# A nanobody against a bS18 acetyltransferase, mutant by mutant

The starting design was a 126-residue nanobody, modelled with all three CDR loops against its target, the [ribosomal protein bS18]-alanine N-acetyltransferase from Shewanellaceae. Every structure and change in binding here was computed, not measured in a lab.

Target sequence: MKIEALGQHDAPNMAFIESEAHSHPMSEGALADCFGPLYRCSGLYRDDVLLGFAIVQQIVDEATLFDICVLPSAQGKGLGKLLLEQVIADAQNHGAQVLMLEVRASNMAAIGLYQRLGFTEIGRRKGYYPTIDGREDAVLMDLRLDTAD

Starting design: QVQLVESGGGLVQPGGSLRLSCAASGFSLSSDYVGVLGWFRQAPGQGLEAVAAIRVLSGKTYYADSVKGRFTISRDNSKNTLYLQMNSLRAEDTAVYYCAAGPAQGQGGRDVKHYWGQGTLVTVSS

Co-folded model of the target and the binder:
Amino acid sequence: MKIEALGQHDAPNMAFIESEAHSHPMSEGALADCFGPLYRCSGLYRDDVLLGFAIVQQIVDEATLFDICVLPSAQGKGLGKLLLEQVIADAQNHGAQVLMLEVRASNMAAIGLYQRLGFTEIGRRKGYYPTIDGREDAVLMDLRLDTAD
Amino acid sequence: QVQLVESGGGLVQPGGSLRLSCAASGFSLSSDYVGVLGWFRQAPGQGLEAVAAIRVLSGKTYYADSVKGRFTISRDNSKNTLYLQMNSLRAEDTAVYYCAAGPAQGQGGRDVKHYWGQGTLVTVSS
Repeated sequence: MKIEALGQHDAPNMAFIESEAHSHPMSEGALADCFGPLYRCSGLYRDDVLLGFAIVQQIVDEATLFDICVLPSAQGKGLGKLLLEQVIADAQNHGAQVLMLEVRASNMAAIGLYQRLGFTEIGRRKGYYPTIDGREDAVLMDLRLDTAD
Repeated sequence: QVQLVESGGGLVQPGGSLRLSCAASGFSLSSDYVGVLGWFRQAPGQGLEAVAAIRVLSGKTYYADSVKGRFTISRDNSKNTLYLQMNSLRAEDTAVYYCAAGPAQGQGGRDVKHYWGQGTLVTVSS
């Protein structure tokens, strides 16, 4: 397993994973917009095959896990945890004091993972995410990060 | 209809100042669905550069190194307008400036879009 930085040229591969992992995926164009000094993108590889990615948006000392996904065929093998641990370390190395995220209230597996890594719930957005026949809440969580120095 | 409309561009001498405005219609700049507002620019023959951004909920701001100390991003929620105050302008600041609104979050399969204005030309020339 290897985690490496992604560039804009990786957007087609990210779009494939996004479309497989999410019911309402971001387009390739939207993924390509995650660039420059606001965003950092990390990819998880096995044998040179991209299996998942994470996108972090950081504004000064506030980092946000903007997106994270792992191919469905690779889920349930601890790869999401591995990728998220690297995201946390990278945010600390870039001076973040907090790492924030939002997640579907129904995504009990992801919420459980975030809680095991020290995230706590700080709020909810009513009806934020679409579903097939309606809407569901977003759960807002954060992880407080101490400055490395 | 969702729209972002920039104004305030034009010709200015080096060392001068301009204030760009970006009026939003069809949505609120403080909506839960908007996470980040920003100004981007594209000089002739160059790619798109992020110039300044503001996180909607926290108000935290970002500036590219090339504009720190000279440019200030701000917003007026009562006017649903984003601003870029540009001081001490240089020839290198010549570009088409775009405002943009990005989503709060992409995770969890939410279909969100980045919205862009049409651009306003800023020319800094002797």

Numbering runs sequentially along each chain, without an antibody scheme. In CDR1, D32 formed a salt bridge with target R125. In CDR2, R55 and K60 paired with the target's acidic E62 and D61. CDR3 ran along target F66, hydrogen-bonding to its backbone, and reached target Y128 and Y129. This was the first working design, and each mutant was compared with the working design it came from.

## 1. Q105F+Q107Y

Q105F+Q107Y was predicted to weaken binding. In CDR3, F105 met target T64 and M100 but lost a backbone hydrogen bond to Y128. Binder Y107 bonded to target Y114 in place of the E102 backbone. The rings may have been poor substitutes for two flexible amides.

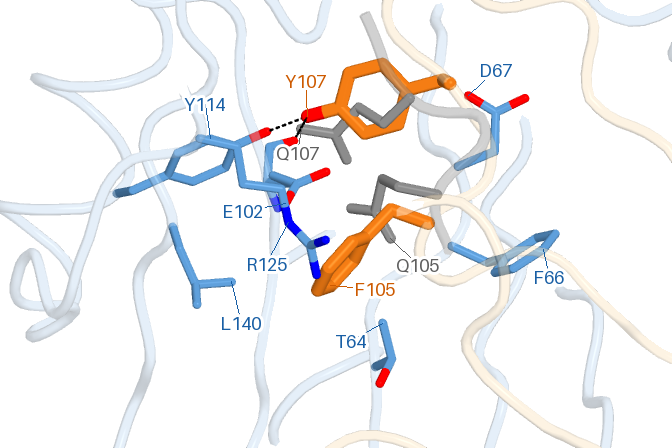
Q105F+Q107Y, with old side chains gray, new ones orange, and target residues including F66, E102 and Y114 blue. These views use one predicted model apiece and draw its polar contacts as dashes; some don't hold up in repeat predictions, and the text doesn't count them.

## 2. R55Y+Q107K

With R55Y+Q107K, computed binding went down sharply. The mutant could not be placed reliably, so its contacts are unknown. Binder R55 had bonded to target Q57, E62 and T64, and binder Q107 to the target backbone; disturbing either network could have been costly.

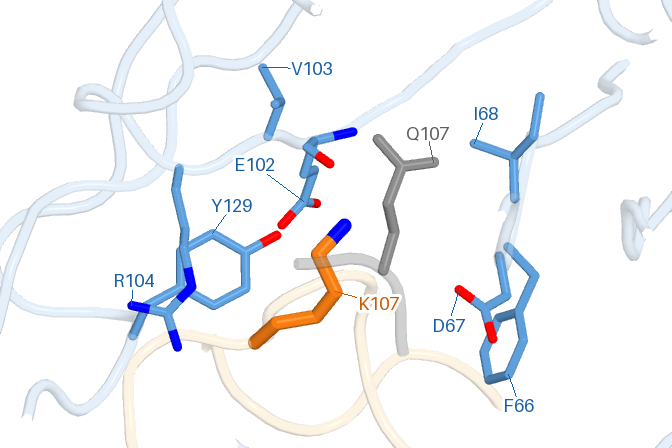
Q107K laid onto the earlier design's pose, near target F66, D67 and E102.

## 3. Y62F+G106K

Y62F+G106K left predicted binding about the same. Binder F62 settled against target L38 and V60, and binder K106 added a salt bridge to target E18. Its neighbour Q107, however, lost backbone hydrogen bonds to target F66 and Y129, perhaps cancelling the gains.

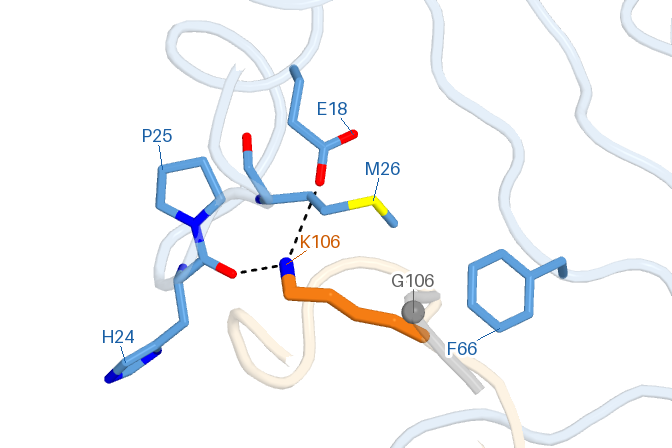
G106K among target E18, H24, M26 and F66.

## 4. Y33L+L57N

Computed binding held steady with Y33L+L57N. Binder Y33 had leaned on target Y128 and hydrogen-bonded to R135, and leucine kept neither contact, suggesting they were dispensable here. Binder position 57 only grazed target R125, before and after.

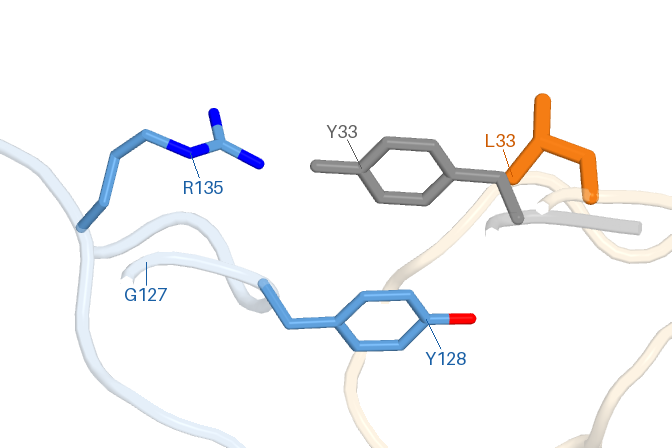
Y33L beside target G127, Y128 and R135.

## 5. L57F

L57F alone made no real difference to predicted binding. Like the leucine before it, this CDR2 phenylalanine merely brushed target R125, so the larger side chain found little to cover in this pose.

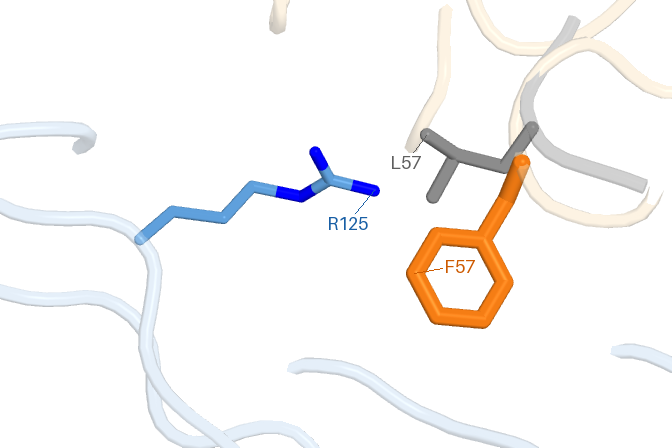
L57F next to target R125.

## 6. G108Y

The G108Y mutant was predicted to bind about as well as the working design. The new CDR3 ring lay against target Y128 and Y129 and hydrogen-bonded to R135. Backbone bonds from the binder to target R104 and Y129 disappeared, which may have made it an even trade.

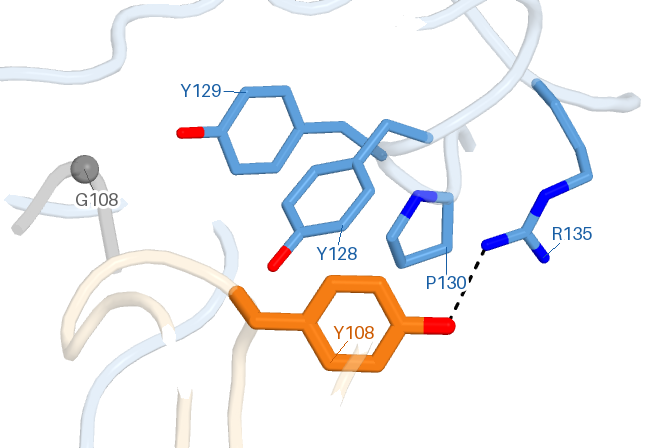
G108Y near target Y128, Y129 and R135, with the old binder laid onto the new pose.

## 7. V36Q+A104R

V36Q+A104R was predicted to strengthen binding. In CDR1, Q36 kept valine's contact with target I59, while its amide added a hydrogen bond to Q57. In CDR3, R104 reached beyond alanine to form a salt bridge with target E102, though close to the positive R125. Either mutation could have been responsible, and both entered the working design.

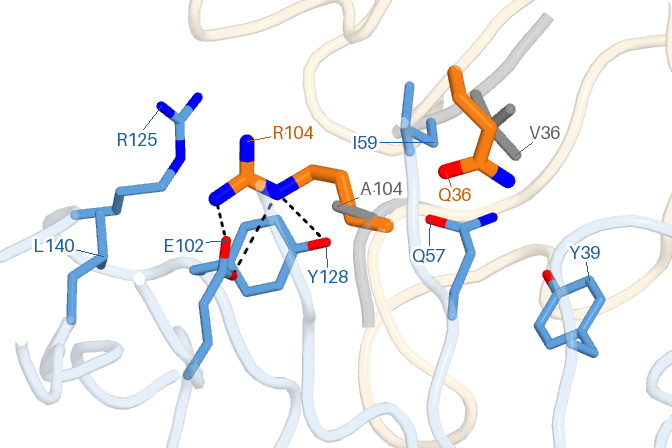
V36Q+A104R with target Q57, I59, E102 and R125.

## 8. G102L

Computed binding went up with G102L, and it was carried forward. The CDR3 glycine had made no lasting contact, whereas leucine nestled against target L38 and I59. Framework F40 also met target L38. Covering this hydrophobic patch probably explained the gain.

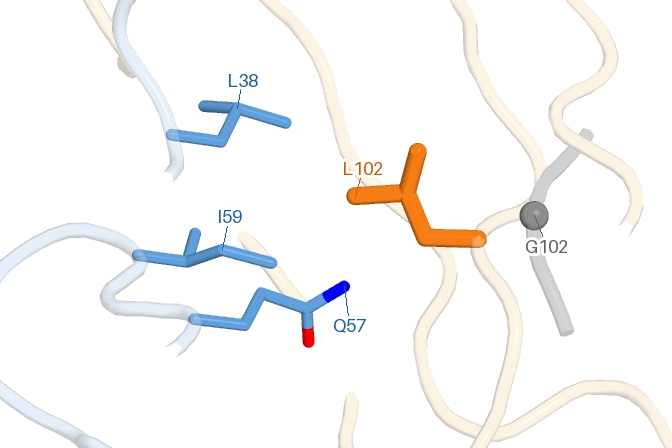
G102L beside target L38, Q57 and I59.

## 9. L102Y+R110H

Predicted binding was weaker for L102Y+R110H. Binder Y102 left target I59 for P37 and Y39, while staying on L38. The shorter binder H110 lost arginine's hydrogen bond to the target Y128 backbone and most of its contact with that residue. Either loss may have mattered.

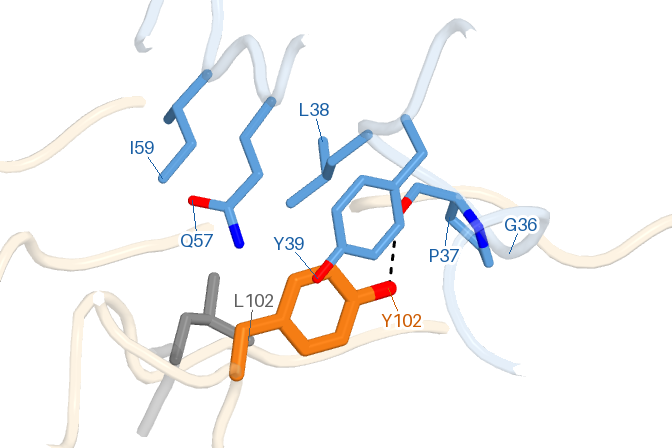
L102Y among target P37, L38, Y39 and I59.

## 10. K60R+P103A

The K60R+P103A mutant was predicted to bind far more weakly. Binder R60 preserved the salt bridge to target E62, but binder A103 scarcely reached target F66, where proline had rested. Losing proline's ring may also have loosened CDR3, though the mutations were not separated and the contacts alone hardly explain so large a drop.

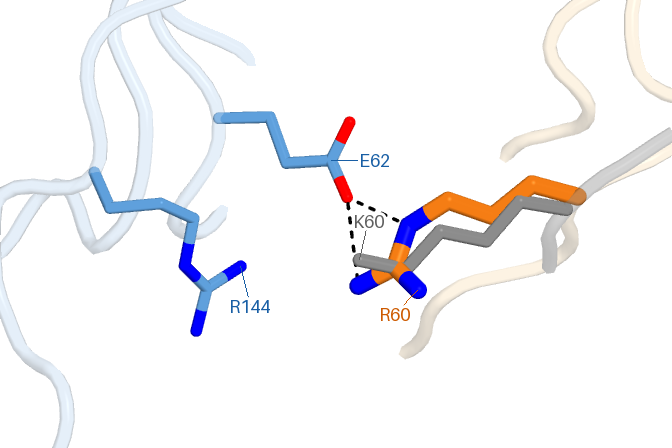
K60R with target E62 and R144.

## 11. R104A+Q105S

R104A+Q105S left computed binding essentially unchanged. Binder position 104 gave up its salt bridge to target E102, and position 105 its hydrogen bond to target Y129 and close contact with F66. Those interactions may have been worth little, or relief of the repulsion from target R125 may have offset them. Neither mutation was kept at this step.

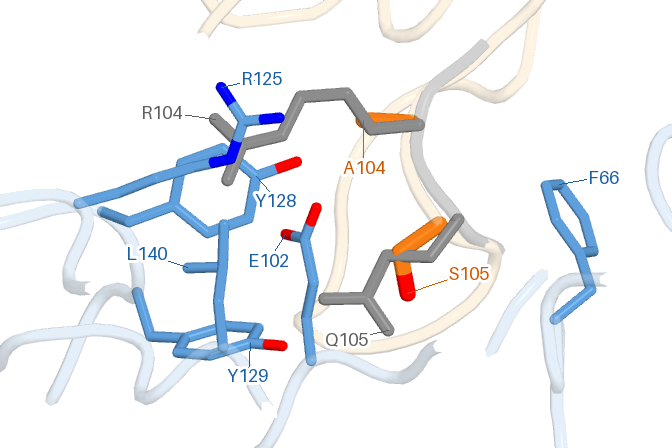
R104A+Q105S near target F66, E102, R125 and Y129.

## 12. L57F+R104A

With L57F+R104A, the nanobody was predicted to bind more tightly, and this became the working design. Binder L57 had by now rested on target R125, and phenylalanine extended that contact to G123 and L140. Binder A104 lost the bridge to target E102 but removed a positive charge beside R125, which gained a hydrogen bond to the binder's D32 backbone.

L57F had been neutral in mutant 5, as had R104A alongside Q105S in mutant 11. One reading is that the ring paid off only in the altered surroundings.

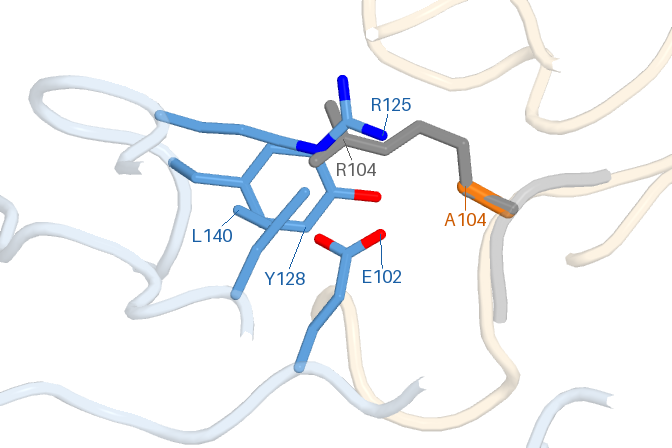
R104A with target E102, R125, Y128 and L140.

## 13. F57I+P103Y

Computed binding fell steeply with F57I+P103Y. Binder I57 held on to target L140 but not G123 or R125. Binder Y103, despite its size, lost proline's snug contact with target F66 and the backbone bond to Q57. Shape seemed to matter more than hydrophobic character at one or both sites.

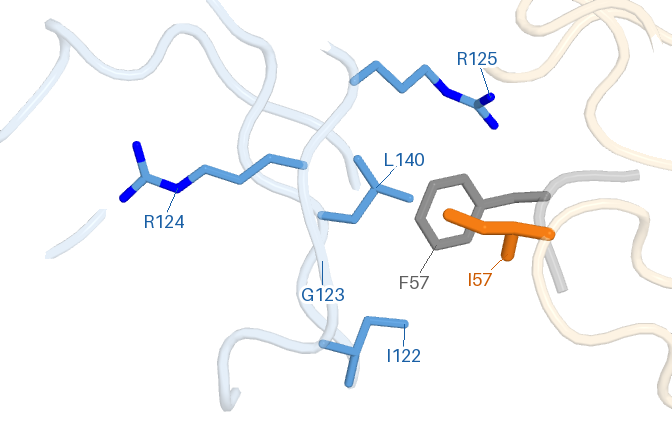
F57I beside target G123, R125 and L140.

## 14. A53L+G108V

A53L+G108V was predicted to bind much worse. Binder L53 gained contact with target I59, but framework F40 lost its own, and framework L48 left target P37. Binder V108 only skimmed target Y129. Crowding around target I59 is one possible cause; another is that branched valine suited CDR3 poorly, although tyrosine had been tolerated there.

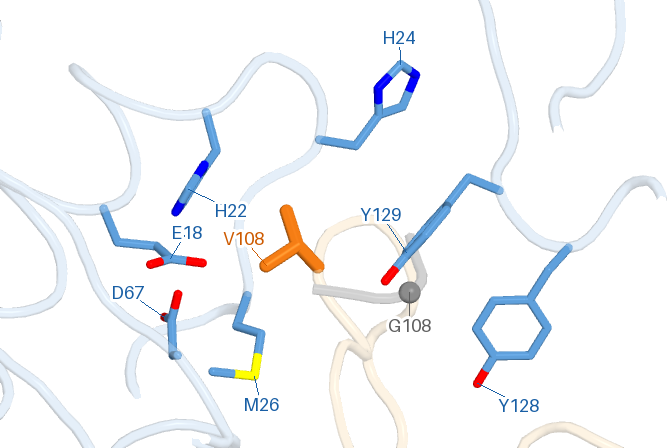
G108V among target H22, H24, Y128 and Y129.

## 15. D32S+Q107A

Predicted binding was weaker after D32S+Q107A. Binder S32 retained the backbone bond to target R125 but slipped off Y128. Binder A107 gained a backbone bond to target Y128, yet could not replace glutamine's hydrogen bonds to target H22, D67 and the I68 backbone. That polar network was plausibly the greater loss.

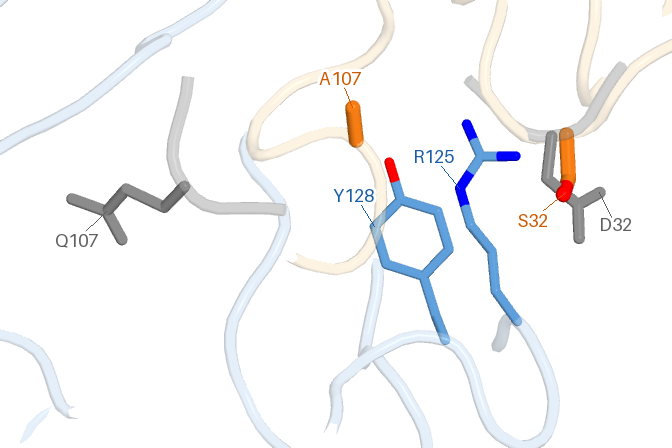
D32S+Q107A near target R125 and Y128, with the old binder laid onto the new pose.

## 16. Y62R+P103G

For Y62R+P103G, computed binding went down. Binder R62 traded tyrosine's packing against target I59 for a hydrogen bond to its backbone and a salt bridge to target E62. Binder G103 lost the bond to target Q57 and most contact with F66. Glycine's flexibility may have added to the cost.

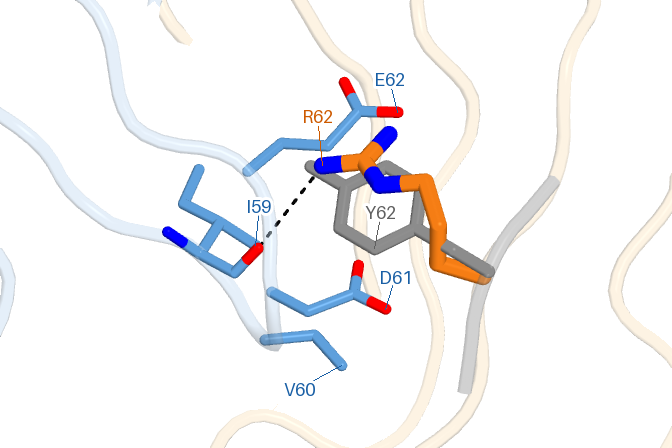
Y62R beside target I59, V60, D61 and E62.

## 17. D32W+L102F

D32W+L102F was predicted to weaken binding. Both positions kept their target partners, R125 and Y128 for W32, and L38 and I59 for F102, so the direct contacts do not explain it. The bulkier rings may have shifted the fit, since binder L48 left target P37 and binder F57 left target G123.

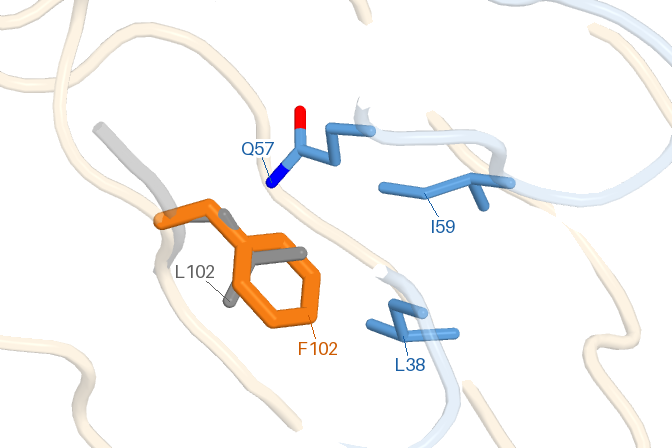
L102F with target L38, Q57 and I59.

## What this target wants from a binder

The best design was mutant 12, carrying V36Q+L57F+G102L relative to the start, with position 104 back at alanine. Its modelled interface was confident, and its predicted binding was far stronger than the starting design's.

Final design: QVQLVESGGGLVQPGGSLRLSCAASGFSLSSDYVGQLGWFRQAPGQGLEAVAAIRVFSGKTYYADSVKGRFTISRDNSKNTLYLQMNSLRAEDTAVYYCAALPAQGQGGRDVKHYWGQGTLVTVSS

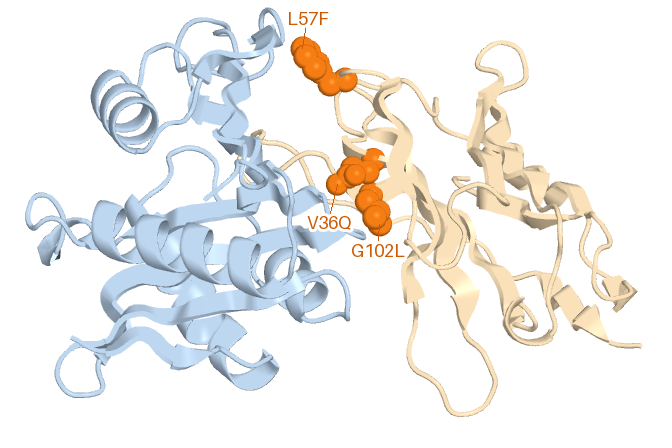
The whole final complex, with the target pale blue, the binder pale orange, and side chains that differ from the start as orange spheres.

The predictions favored well-fitted hydrophobic cover in two places. Binder L102, the clearest single gain, joined framework F40 over target L38 and I59, while the aromatic binder F57 spanned target G123, R125 and L140. Polar partners carried much of the rest: binder Q36 bonded to target Q57, the positive binder R55 and K60 paired with target E62, and binder Q107 bonded to target H22 and D67. Binder P103 and the G106 backbone held CDR3 against target F66.

The predictions disfavored every mutant that replaced binder R55, P103 or Q107, put an aromatic ring at 102, or enlarged 53 and 108 together. All were double mutants, so the blame on any one position remains an inference. Extra bulk or another salt bridge did not reliably raise computed binding; the favored design filled open surface while keeping the polar anchors in place.